Side-chain swaps in a minibinder against a ketosteroid isomerase-like protein

The site on this Actinomycetospora ketosteroid isomerase-like protein poses a mixed chemical problem. Valines and aromatic residues lie among charged side chains on its strands, with a helix and glycine-containing loops alongside. A binder has to cover nonpolar surface without stranding polar groups away from water.

Target sequence: MSVRELIEKNLESWNAKDQAGWSALFADDATLSGPGGLRGSGPEMVATFYRLWQDAFPDNQCRAVRIVDGGSSGVLEAVFEGTHTETLRAPSGDVQATGRRVSVPFVNVCELSGDRYTDFVLYFDQVELLTQLGLIGAPVG

Starting binder, 88 residues: SKDQEILFNVVKIIDEFMEIVKEKVGGNPSEEYLISKIFLKHLKRIIERFGDVIAKMSKEEREEIERIHKDAEETVARLKKKLEELAN

Backbone model:
Amino acid sequence: MSVRELIEKNLESWNAKDQAGWSALFADDATLSGPGGLRGSGPEMVATFYRLWQDAFPDNQCRAVRIVDGGSSGVLEAVFEGTHTETLRAPSGDVQATGRRVSVPFVNVCELSGDRYTDFVLYFDQVELLTQLGLIGAPVG
Amino acid sequence: SKDQEILFNVVKIIDEFMEIVKEKVGGNPSEEYLISKIFLKHLKRIIERFGDVIAKMSKEEREEIERIHKDAEETVARLKKKLEELAN
């Protein structure tokens, strides 16, 4: 399975809200990282990462913009769209539901071995997210 | 203030992720270049759109943001040149 095919399965299972199918894409010792100190390894971390976003934005959908297939590594550029209707339980502190809809570009950098993720790095502009949630002042201009 | 703290922390997180990207994809300049351009774009947006908040930060914080921004520019330029060389 190519990294492109793995990324496509990621998006399909995530958007279908198939936690078991999504989690199965990760190796047992996979490392996951994200902004704000979101870091860990293994099945508990995979489940924590999934629930962090899916619980807070239960109507969310991720839409691919670009997939770069580097063989054993890859990059997904995408947009996360959803409504913040439940608590977002971030490592930096809980964010109570704002009721706001967001559309936030993100990047996922990954590595695979044996048809599963071994490394999974999420990056997005946290200021953009917080601005859309109304938790930081609007940009000048 | 809250806005000052949030913006500074986001810039520091971008700097951290630039190192993570180097570790994870540094052997693949095309992947590193794409992601580094995205980081630079986000830094530029913060600086351009939140200049009034940054101006109220301490001298030390402003200098750190300038260092991170310059480092991102240099990284993108280096990777662009490397990709041009590999195409030859």

All structures and effects on binding here are computed, not measured. Each step is compared with the incumbent, the best design so far. Target residues are labelled as such, and all others belong to the binder.

1. In the model, I20E appears to compromise binding. I20, on helix 1, rests against target V121, and the glutamate variant cannot be placed with confidence. Trading a nonpolar contact for a charge may be too costly in this background. The start remains the incumbent.

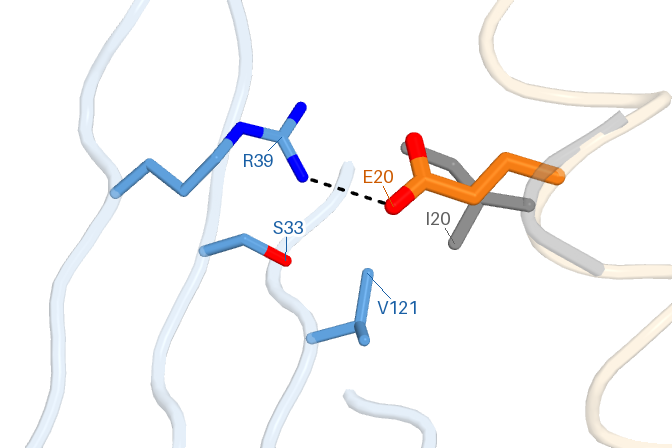
I20E near target S33, R39 and V121, with the old side chain gray, the new one orange and target residues blue. The close-ups each come from a single predicted structure, whose polar contacts are dashed; only those that persist from model to model count as bonds in the text.

2. The predicted effect of S30E on binding is neutral. Neither side chain at this helix 2 position holds a steady contact, which probably explains the indifference, although L34 loses touch with target V75. The swap is not kept.

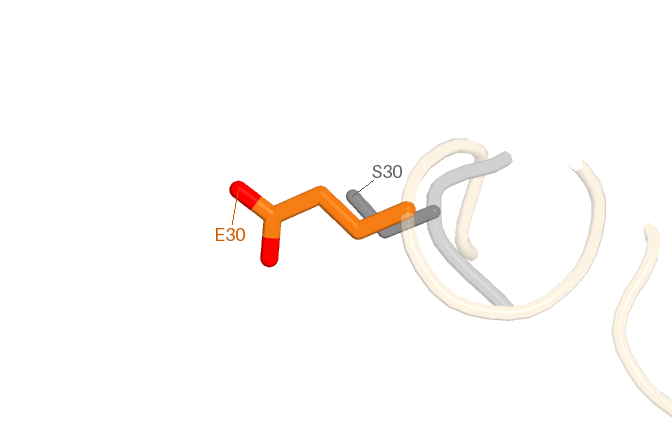
S30E, with no target residue near enough to draw.

3. Annotation for I35A: probably a worse binder, as modelled. I35, on helix 2, covers target V75 and V109, and with alanine no reliable binding geometry emerges. This interface may depend on the larger side chain's reach, so the incumbent stands.

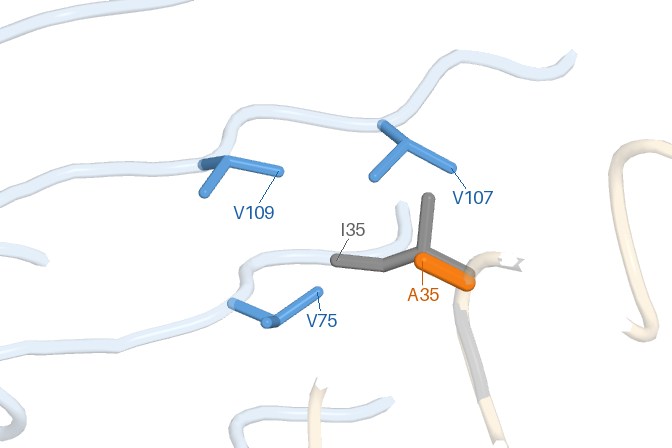
I35A laid onto the earlier design's pose, near target V75, V107 and V109.

4. Together, L7Y, I14F and D52M appear to weaken predicted binding. On helix 1, L7 meets target V127 and I136, and I14 meets target Y123; D52, on helix 2, has no steady partner. The variant's placement is uncertain. The larger rings may crowd the interface, but no swap is isolated, and all are dropped.

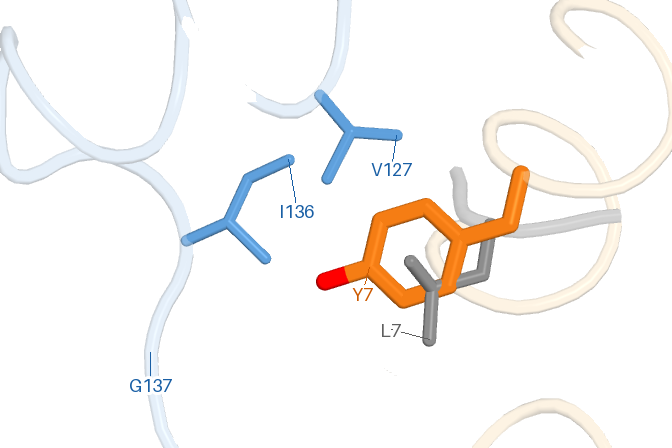
L7Y near target V127, I136 and G137.

5. The computed effect of I13E, F17Q and H42W on binding is strongly favorable. On helix 1, E13 keeps the contact with target P35 and adds hydrogen bonds to the target's G36 backbone and Q126. Q17 retains target Y123 but gives up target G34, P35 and V121. On helix 2, W42 loses histidine's hydrogen bond to target Y123 but spreads across target V107, Y123, F124 and D125. V21 also replaces I14 against that tyrosine. The broad indole and the new hydrogen bonds may both contribute. This becomes the incumbent.

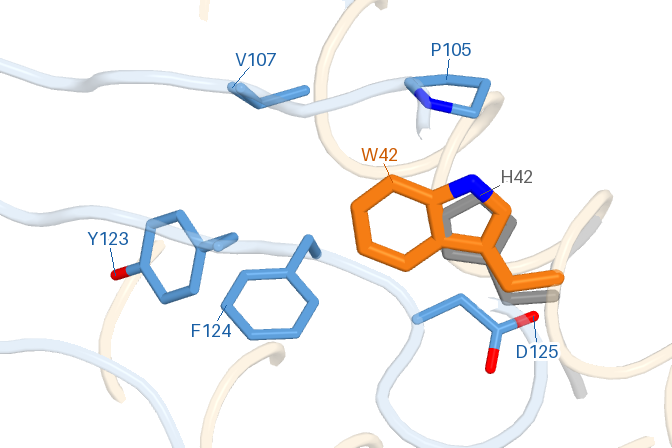
H42W near target P105, V107, Y123, F124 and D125.

6. Annotation for I20E, now on the new incumbent: predicted to be a far better binder. Here I20 only grazes target Y123, whereas glutamate lies against it and forms a hydrogen bond. The contrast with step 1 suggests that the intervening swaps make the tyrosine's hydroxyl accessible. E20 is carried forward.

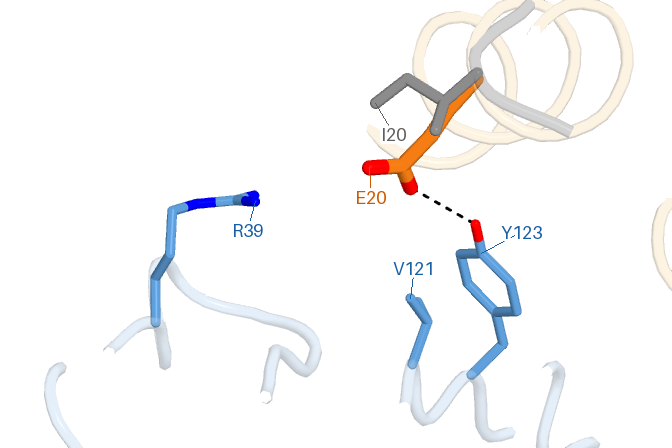
I20E near target R39, V121 and Y123.

7. Retried in this background, I35A appears to boost modelled binding. Isoleucine now contacts only target V75, and alanine just brushes target V75 and V107. Meanwhile E31 gains packing against target G70 and S73, plus a hydrogen bond to the target's G74 backbone. Unlike in step 3, the other contacts may suffice to hold the binder while helix 2 settles. A35 is kept.

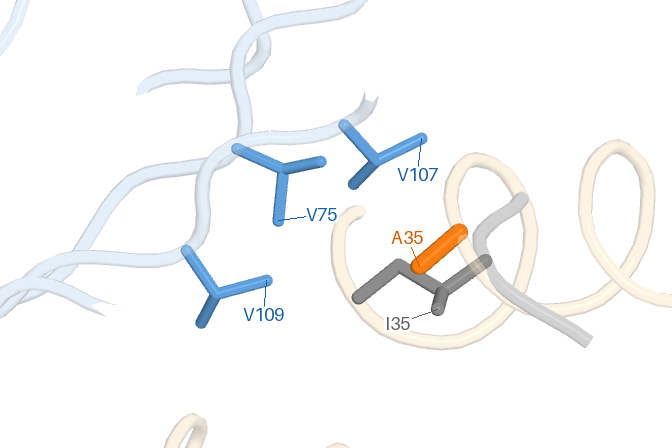
I35A near target V75, V107 and V109.

8. The predicted effect of V21I, F39Q and W42I on binding is strongly detrimental. Positions 21 and 39 still meet target Y123, but Q39 lets go of target V107, and I42 loses tryptophan's contacts with target P105, F106, V107 and Y123. Uncovering this nonpolar patch is a plausible cause, though the blame cannot be divided. The incumbent stands.

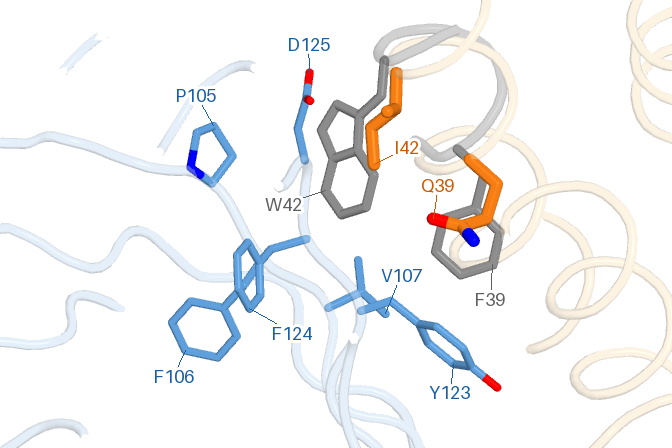
W42I and F39Q near target P105, F106, V107, Y123, F124 and D125.

9. Annotation for S30E, E31M and F39L: probably a better binder, by prediction. E30 leans on target V68, which serine hardly reaches. M31 forfeits glutamate's hydrogen bonds but lies along target V68, G70, S73, G74 and V75, where a flexible nonpolar chain may suit the valines. L39 keeps target Y123 and releases target V107. All three enter the incumbent, with no individual credit.

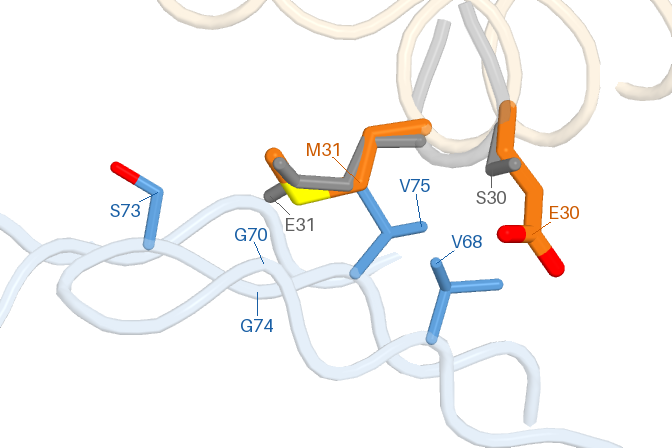
E31M and S30E near target V68, G70, S73, G74 and V75.

10. In the model, I6V, E13L and R45N together appear neutral for binding. V6 still touches target I136, though L7 no longer does. L13 stays on target P35 without glutamate's hydrogen bonds, and N45 loses the salt bridges to target D125 and E128. These polar links may add little over contact with water, or the swaps may offset one another. None is kept.

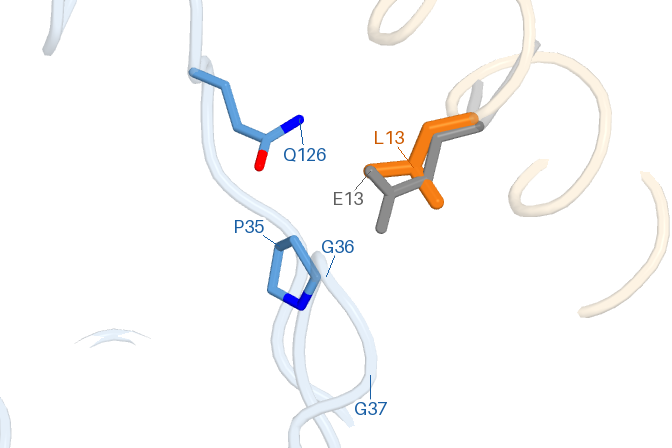
E13L near target P35, G36, G37 and Q126.

11. The computed effect of Q17Y, R49K and F50M on binding is sharply unfavorable. Y17 adds target P35, K49 preserves the salt bridge to target E128, and M50 reaches beyond target V127 to target I136 and G137. However, L7 loses target V127 and I136, and E13 loses target P35. The new side chains may displace useful neighbors, but the contacts do not clearly explain so large a drop. The set is discarded.

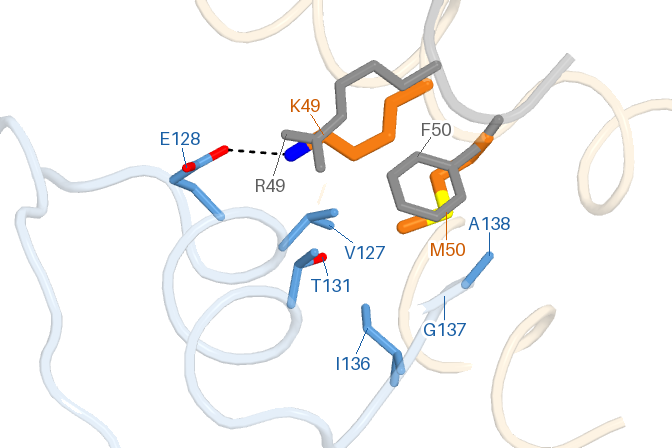
F50M and R49K near target V127, E128, T131, I136 and G137.

12. Annotation for W42D: expected to be a far worse binder. Aspartate forms hydrogen bonds with target Q126, but abandons most of the indole's footprint and brings a negative charge close to target D125. D3 and I6 also slip off target I136. This lone swap shows that position 42 matters, probably through both packing and charge. W42 stays.

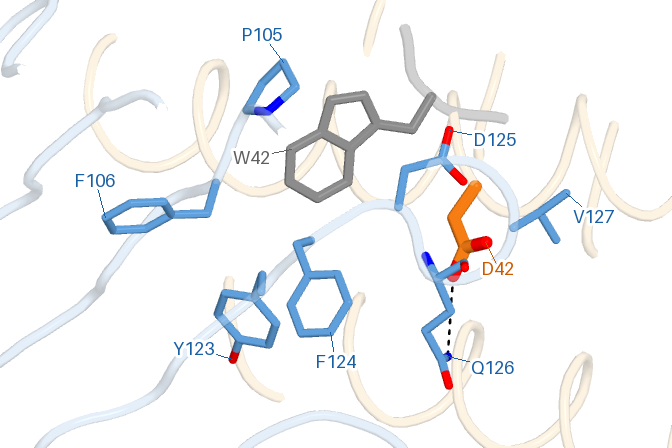
W42D near target P105, F106, Y123, F124, D125 and Q126.

13. D3S appears neutral for predicted binding. D3, early in helix 1, touches target I136 and hydrogen-bonds to the target's G137 backbone, while serine only skims both. These peripheral contacts seem to be worth little. The incumbent is unchanged.

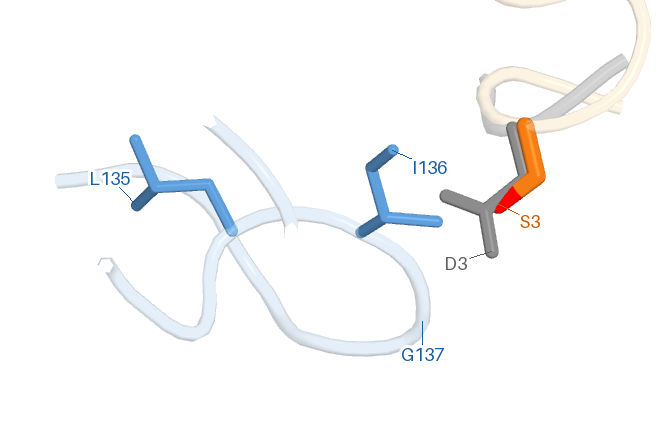
D3S near target L135, I136 and G137.

14. The modelled effect of I6E, M31Y and F50D on binding is severely detrimental. In the incumbent, I6 sits on target I136, F50 on target V127, and M31 by target V68 and V75. The variant has no dependable placement, so charges facing nonpolar surface and crowding by tyrosine are only candidate causes. None is retained.

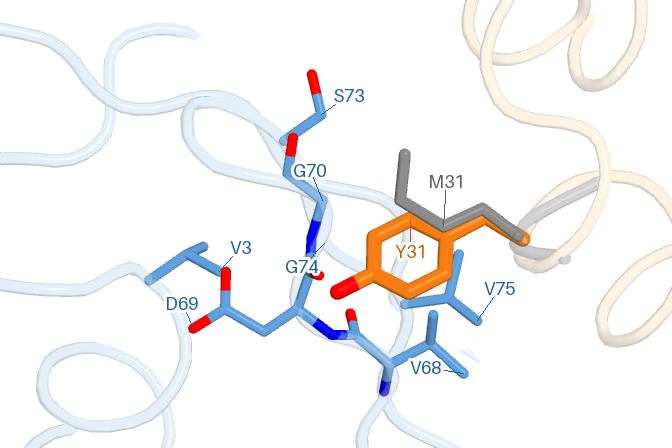
M31Y laid onto the earlier design's pose, near target V68, G70, S73, G74 and V75.

15. Annotation for L34F, I46L and F50D: probably a worse binder, as computed. On helix 2, F34 keeps target R66, V75 and E77 and adds target V68, while L46 stays on target V127. D50 scarcely reaches that valine, and L7 loses target I136. Removing the ring at 50 may outweigh the added packing, though this is not tested alone. The incumbent holds.

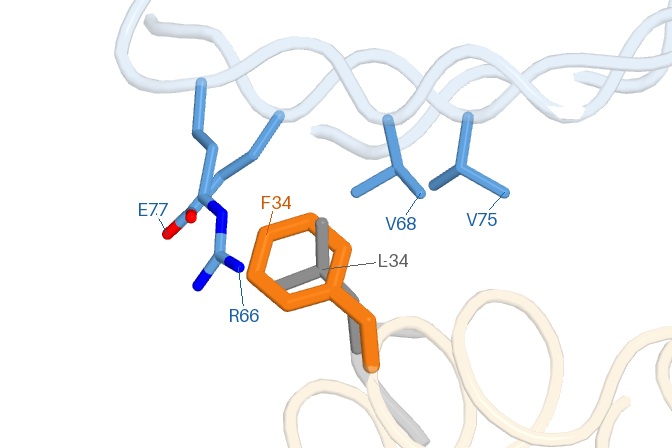
L34F near target R66, V68, V75 and E77.

16. Combined, Q17A, M31A and W42I appear to compromise predicted binding heavily. A17 still touches target Y123, but A31 makes only glancing contact with target V68 and V75, and I42 retains just target F124 and D125. R45 also loses its salt bridge to target E128. As in step 8, smaller side chains probably leave too much surface uncovered. The swaps are dropped.

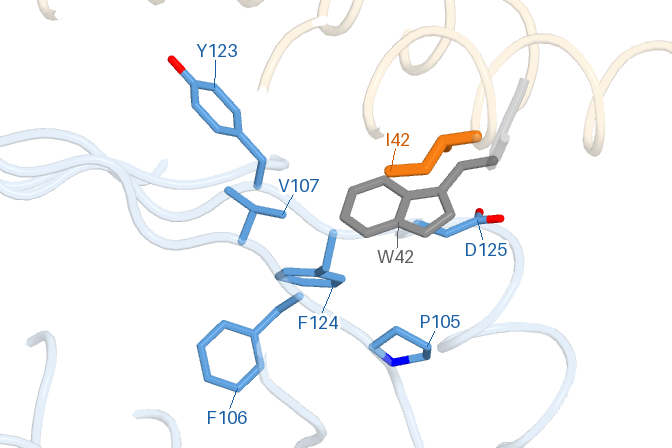
W42I near target P105, F106, V107, Y123, F124 and D125.

The best design overall is the incumbent from step 9, predicted to bind far better than the start, with a confidently modelled interface. It carries I13E, F17Q, I20E, S30E, E31M, I35A, F39L and H42W.

Final binder: SKDQEILFNVVKEIDEQMEEVKEKVGGNPEMEYLASKILLKWLKRIIERFGDVIAKMSKEEREEIERIHKDAEETVARLKKKLEELAN

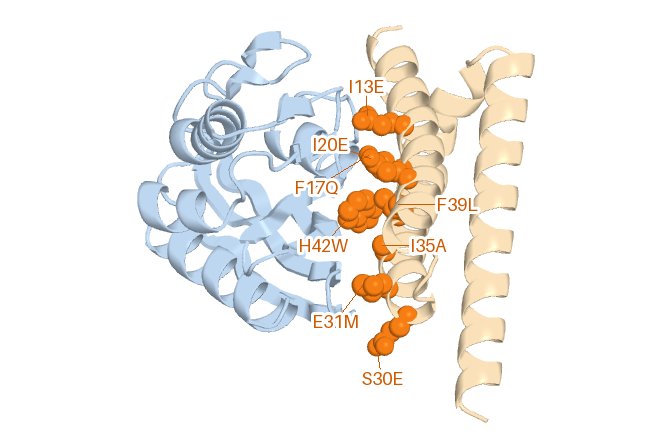
The whole final complex, with the target pale blue, the binder pale orange and side chains that differ from the start as orange spheres.

The predictions favor broad nonpolar coverage of this target's strands. The clearest case is tryptophan at 42, spanning target P105 to V107 and Y123 to D125. Grouped swaps suggest methionine at 31 beside target V68 and V75, and hydrophobic residues at 6, 7 and 50 over target V127 and I136. Target Y123 is best served by a hydrogen bond from E20, with Q17, V21 and L39 around it. Both E20 and the small A35 are favored only once other swaps are present, while the polar contacts at 3, and perhaps 13 and 45, look negotiable.

The predictions argue against aspartate at 42 beside target D125 and, less directly, against isoleucine there or acidic residues facing target V127 and I136. Added bulk also deserves caution where it costs neighboring side chains their contacts.